The target is a BLUF domain-containing protein from the Bacteroidota/Chlorobiota group.

Target sequence: MLYALLYRSVATHPVGELSLRALTVRAAQRNKELGVTGVLLHGVHEHLPEIPGAFLQWIEGPEEAVRKLFESISDDPRHQNVETIAEGPLAKLAGTNQRLFPDWDMEAGTIGELPATLAGFLTYVRRQKRGGGWALAA

Starting minibinder: DALERYRRRARALLRRLERRGASRREIRVARQWAERFEKALERGEREGRIEEYARRILKAIEELKSLQSRDREYKALLSELARIIS

This is the structural model for those sequences.
Amino acid sequence: MLYALLYRSVATHPVGELSLRALTVRAAQRNKELGVTGVLLHGVHEHLPEIPGAFLQWIEGPEEAVRKLFESISDDPRHQNVETIAEGPLAKLAGTNQRLFPDWDMEAGTIGELPATLAGFLTYVRRQKRGGGWALAA
Amino acid sequence: DALERYRRRARALLRRLERRGASRREIRVARQWAERFEKALERGEREGRIEEYARRILKAIEELKSLQSRDREYKALLSELARIIS
């Protein structure tokens, strides 16, 4: 049974593109080892590089792994004000027992593009699948 | 000008926090945010768009307050900063 968790937070410092990529590499390796897939969205204030942005992350996988990973995430000094938007069995949150993401990765954008709710996040996922066009069979 | 007014108000805010015995953490955080907003206003002044940048900062403060819904101290501090930018 797959578990999932969606949270938001505020970056402690402004995060540049190179720093974001380095964070992606380290996080992707750790999440792969845990059997966790998902996405980390980072939104910045356009034209305000001095102002820290925000994070929104979906993680999915075995319940123990997701819960343990979130404890580590909650203690991470690179963000603050971590707030869970939704968590529970994947089927209850997303209407499917199938992972929403084939791996774990990071996307960047503006803070206004970040979904604010579970429903908004799920709409974002559907849009990405239409626009991105994964070549792999379902 | 607007930038110098902001600098004066930010210094006054920091002095008020010290007088009322705010924690070292609260003062450090206030200084960090004040400096971040000052840099954004400086860029706004250089671009001849300081009022537009002030509006952007006020919007960013509201977004940050929403994301920090459970941290009343941070929200109160951001509200103080919004007042001095206005």

All structures and binding effects described here are computed predictions, not measurements.

## Variant 1

Q: After swapping E to N at position 63, how well does the binder bind?

A: Probably far less well than the starting design, our initial baseline. E63 hydrogen-bonds to target H45 and rests against I111. The variant cannot be placed reliably, but shorter, uncharged asparagine may fail to reach these partners.

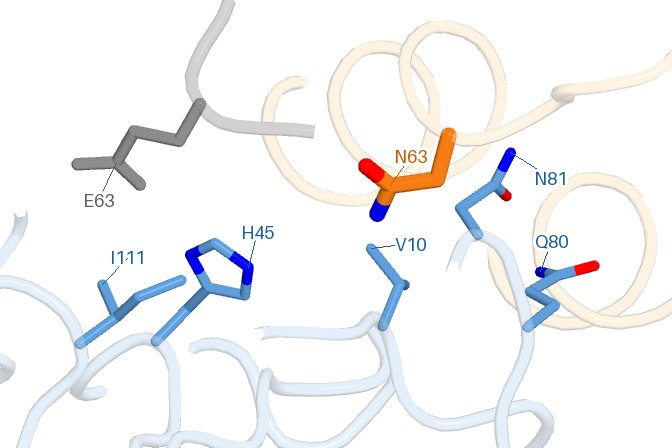
E to N at position 63, overlaid on the baseline pose near target H45 and I111, with the old side chain gray, the new orange and target residues blue. Only one of the repeated predictions is pictured each time, with dashes for its possible hydrogen bonds; some don't hold up in repeat predictions, and the text doesn't count them.

## Variant 2

Q: Imagine changing only L to M at position 64. How does affinity compare?

A: Predicted affinity is far lower. L64 lies against target V10, and with methionine no clear binding arrangement emerges. Leucine's branched shape may matter here.

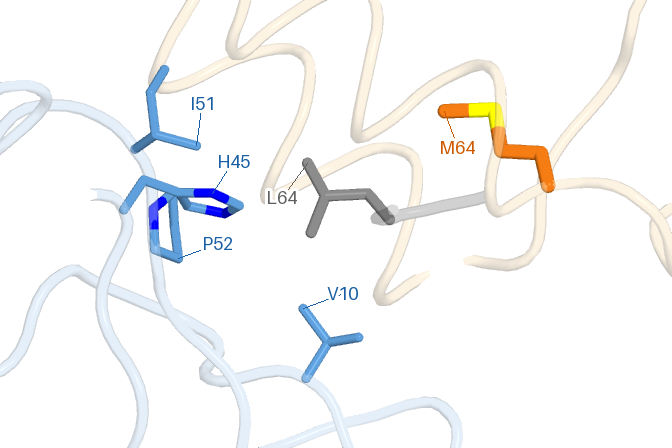
L to M at position 64, overlaid on the baseline pose near target V10 and H45.

## Variant 3

Q: Is combining R to Y at position 70 with D to Q at position 71 deleterious?

A: Yes, severely, in the prediction. In this binder loop, R70 grazes target E83 and D71 hydrogen-bonds to target N81. Disturbing that bond could be costly, but the variant's placement is uncertain and neither swap is isolated.

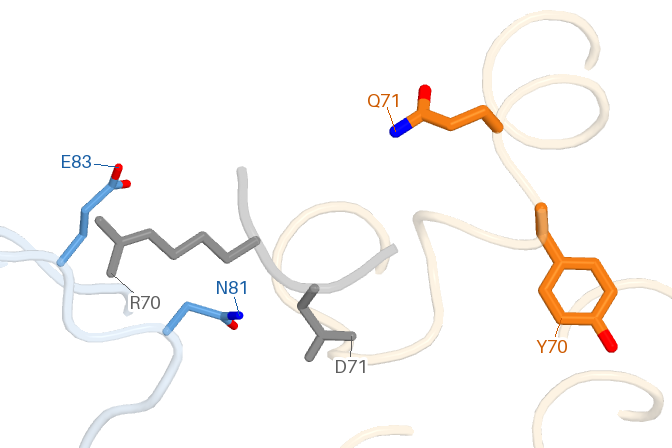
R to Y at position 70 and D to Q at position 71, overlaid near target N81 and E83.

## Variant 4

Q: What does L to F at position 64 do to affinity?

A: It sharply lowers predicted affinity, leaving no dependable pose. Like methionine, phenylalanine is a poor substitute beside target V10, suggesting that hydrophobicity alone is insufficient.

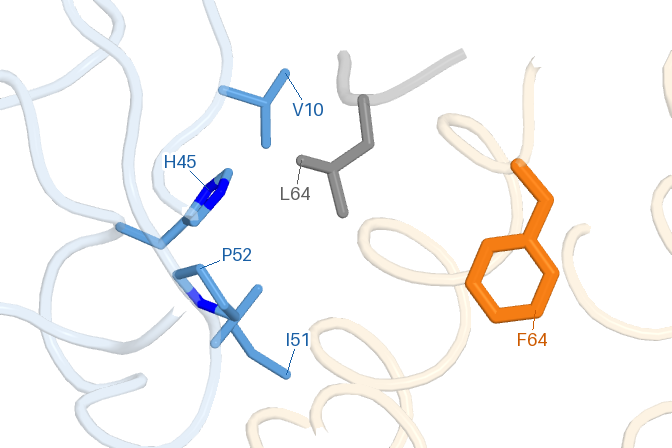
L to F at position 64, overlaid near target V10 and H45.

## Variant 5

Q: After A to S at position 60 and R to S at position 70, how well does the binder bind?

A: Probably less well. A60 sits against target H45, while R70 skims target E83. Added polarity at 60 may be unwelcome, but the new contacts are unclear and either swap could be responsible.

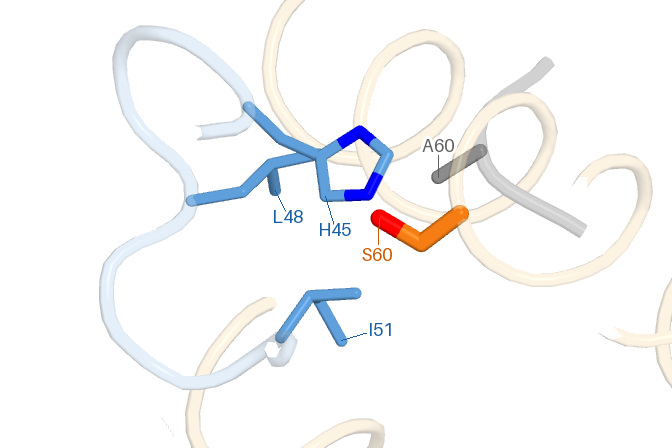
A to S at position 60, overlaid near target H45, L48 and I51.

## Variant 6

Q: Suppose the only difference is I to L at position 57. How does affinity compare?

A: It is expected to be much lower. I57 only brushes target L48, and the variant has no trustworthy placement, so the contacts do not explain this loss.

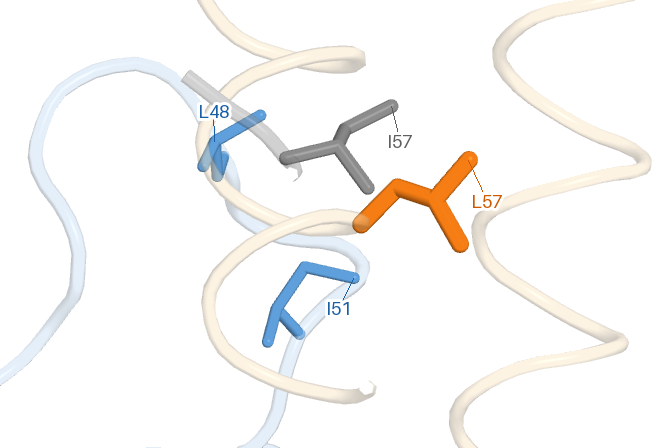
I to L at position 57, overlaid near target L48 and I51.

## Variant 7

Q: Is F to V at position 37 deleterious?

A: No, it is predicted to be highly advantageous, and becomes the baseline. F37 leans on target I51, whereas V37 makes no lasting target contact. Removing the bulky ring may let the surrounding surfaces settle together.

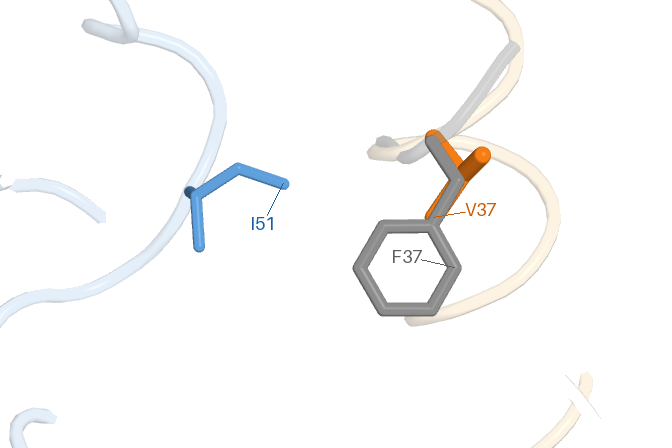
F to V at position 37, beside target I51.

## Variant 8

Q: What does L to F at position 67 do to affinity?

A: It lowers predicted affinity. L67 touches target R8 and I111. F67 keeps R8, adds a backbone hydrogen bond to it and reaches target A54, F55 and L114, but loses I111. These broader contacts do not readily explain the decline.

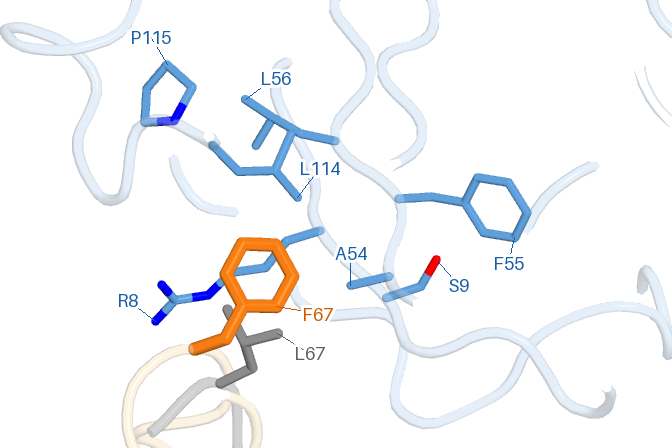
L to F at position 67, with target R8, A54, F55 and L114.

## Variant 9

Q: After R to H at position 36, how well does the binder bind?

A: Probably better, and the swap is kept. H36 preserves the hydrogen bond to target T12's backbone and the contact with P52, while packing replaces a hydrogen bond to target H13. A compact ring may suit these loops. Binder Q32 and K39 also gain contacts with target H13 and E50, respectively.

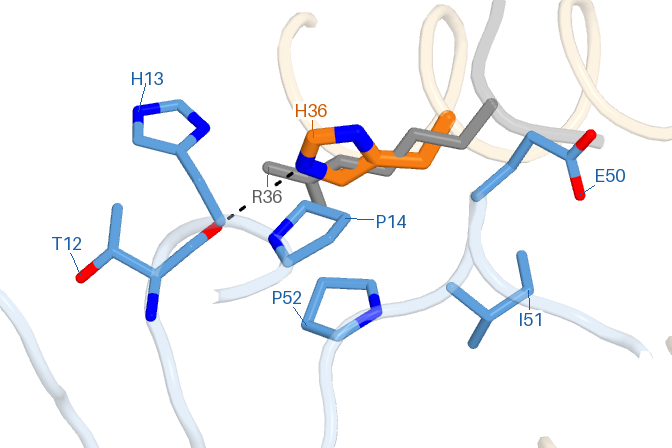
R to H at position 36, with target T12, H13 and P52.

## Variant 10

Q: Imagine changing only R to L at position 56. How does affinity compare?

A: Modelled affinity is comparable, so R56 stays. Both residues lie against target L48, suggesting that nonpolar contact matters more here than charge.

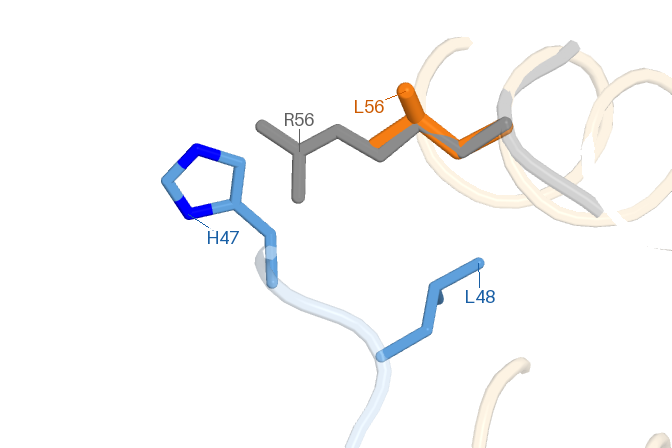
R to L at position 56, with target H47 and L48.

## Variant 11

Q: Is R to Q at position 43 deleterious?

A: Yes, predicted binding weakens. R43 forms a salt bridge with target E50, hydrogen-bonds to H47's backbone and touches P49. Shorter, neutral Q43 merely grazes E50, and a new contact between binder Y53 and target L48 apparently cannot compensate.

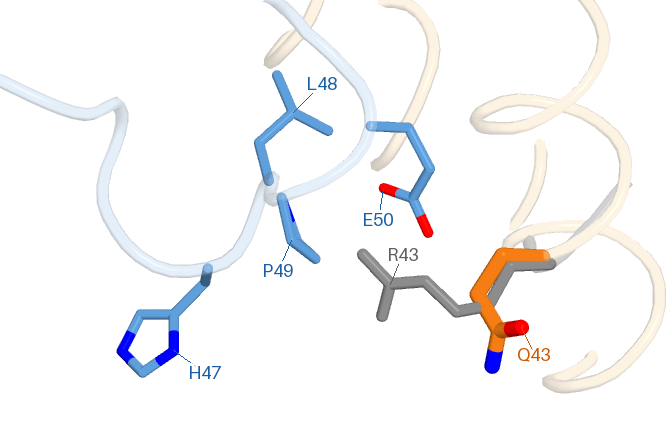
R to Q at position 43, with target H47, P49 and E50.

## Variant 12

Q: What do H to V at position 36 and A to L at position 40 do to affinity?

A: They greatly lower computed affinity and leave the pose uncertain. H36 engages target T12, H13 and P52, and A40 adjoins target E50. Valine's side chain cannot hydrogen-bond and leucine may crowd the loop, but their effects cannot be separated.

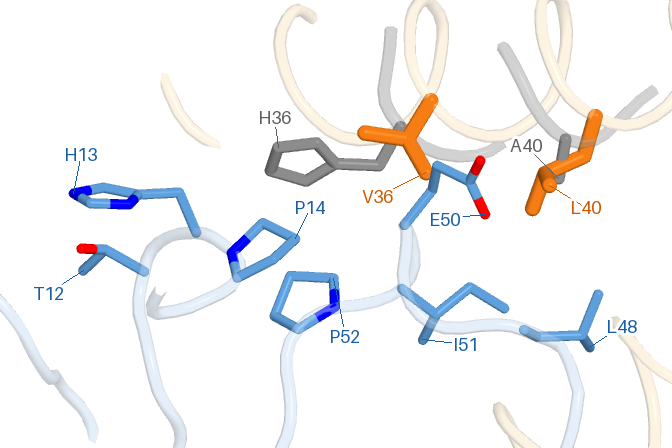
H to V at position 36 and A to L at position 40, with target T12, H13 and E50.

## Variant 13

Q: After R to I at position 43 and L to R at position 64, how well does the binder bind?

A: Probably far less well, with no convincing arrangement. Isoleucine cannot keep the salt bridge to target E50, and arginine brings charge where L64 meets target V10, H45 and I111. Either could hurt.

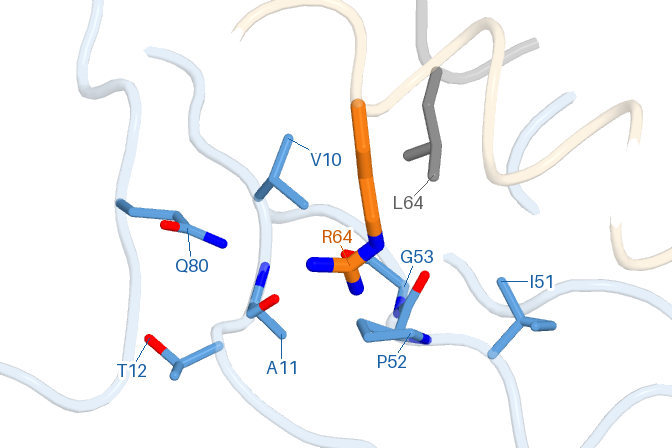
L to R at position 64, overlaid near target V10, I51 and P52.

## Variant 14

Q: Suppose the only difference is K to R at position 39. How does affinity compare?

A: Predicted affinity is roughly unchanged, so K39 stays. Both long, positive side chains rest against target E50. A new contact between binder V29 and target Q80 brings no evident benefit.

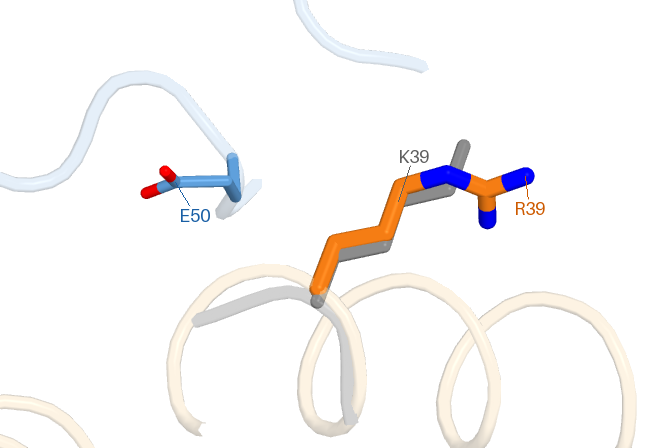
K to R at position 39, beside target E50.

## Variant 15

Q: Is combining L to F at position 67 with Y to F at position 74 deleterious?

A: No, it is predicted to be advantageous, and both swaps join the baseline. F67 keeps the backbone hydrogen bond to target R8 and, this time, the I111 contact, while adding packing against R8, A54 and L114. F74, lacking tyrosine's hydroxyl, retains target V10 and N81 and adds Q80.

Elsewhere, binder W33 trades target I51 for V10 and a hydrogen bond to Q80. Binder D71 settles against target N81, and binder S69 loses a backbone hydrogen bond to target E83. Since F67 alone fares worse in variant 8, the gain may depend on F74, the intervening H36, or their combination with F67.

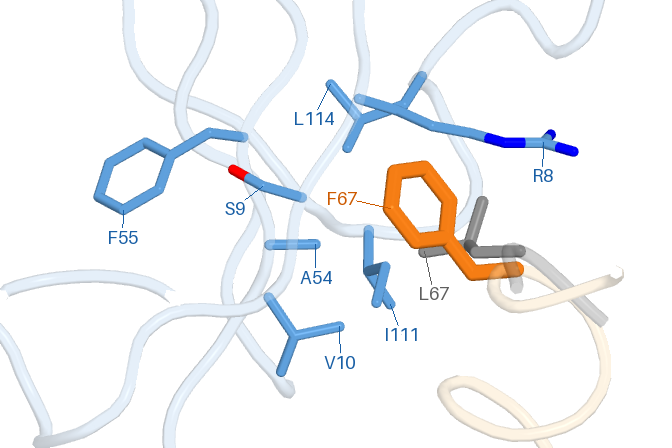
L to F at position 67, with target R8, A54, I111 and L114.

## Variant 16

Q: What do V to Q at position 29 and R to A at position 43 do to affinity?

A: They leave predicted affinity about the same, and the baseline stands. A43 forfeits the salt bridge to target E50, and binder W33 loses its bond to target Q80. However, where V29 grazes Q80, Q29 hydrogen-bonds to target N81, while binder A40 and Y53 gain target I51 and L48, respectively. The changes may cancel.

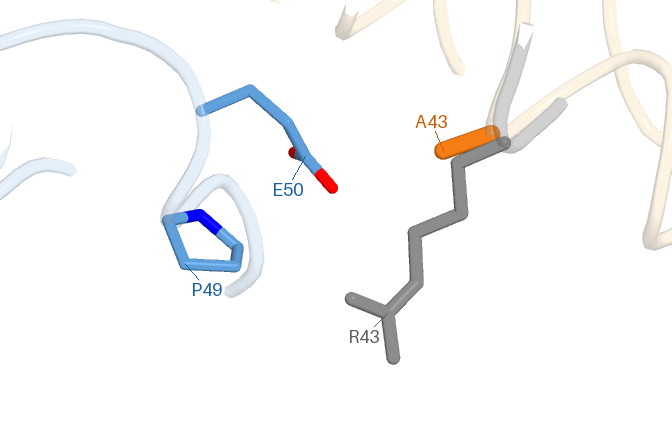
R to A at position 43, with target P49 and E50.

## Variant 17

Q: After K to E at position 39 and F to M at position 67, how well does the binder bind?

A: Probably about as well, so neither swap is kept. E39 still touches target E50 despite their like charges. M67 retains target R8, A54 and I111 but loses L114. Both positions may be tolerant, unless opposing effects balance.

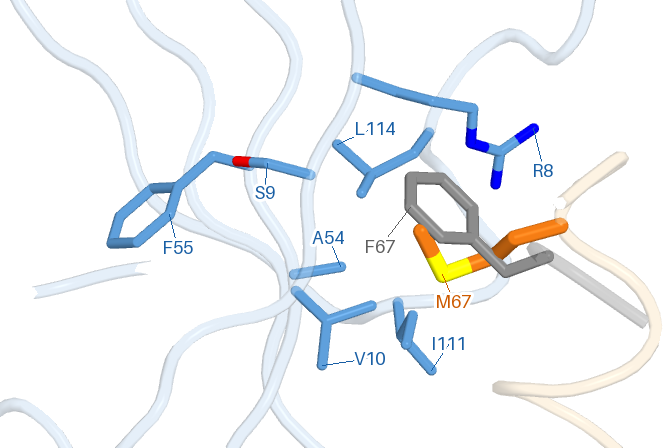
F to M at position 67, with target R8, A54, I111 and L114.

## The resulting design

The best design is variant 15, predicted to bind far better than the start. It carries F to V at position 37, R to H at position 36, L to F at position 67 and Y to F at position 74.

Final sequence: DALERYRRRARALLRRLERRGASRREIRVARQWAEHVEKALERGEREGRIEEYARRILKAIEELKSFQSRDREFKALLSELARIIS

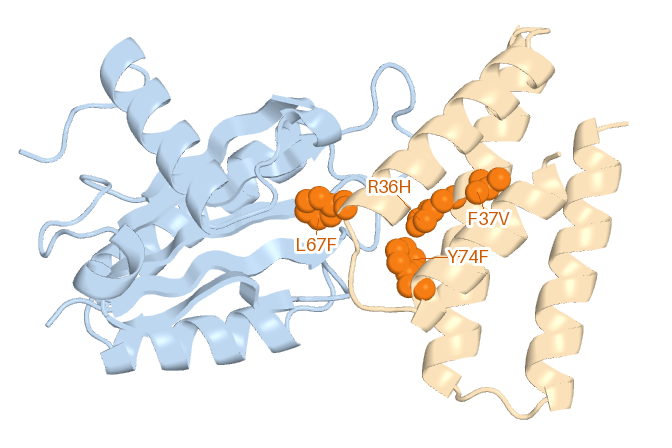
The final complex, with the target pale blue, the binder pale orange and changed side chains as orange spheres.

The predictions favor a hydrophobic center, with binder W33, L64 and F74 around target V10, and F67 against target R8, A54, I111 and L114. F67 and F74 are supported only as a pair. Around this center, they favor hydrogen-bonding side chains: binder H36 to target T12's backbone, and binder E63 to target H45. Binder Q68, S69 and D71 also bond to the target's R8, N81 and E83 patch, though none is tested alone.

Valine is preferred to phenylalanine at 37, and arginine to glutamine at 43, although that salt bridge appears dispensable when other contacts form. Positions 39 and 56 tolerate the alternatives tried. The predictions disfavor replacing L64, shortening E63 to asparagine and exchanging I57 for leucine. Less certainly, since the evidence comes from paired swaps, they favor keeping small alanines at 40 and 60.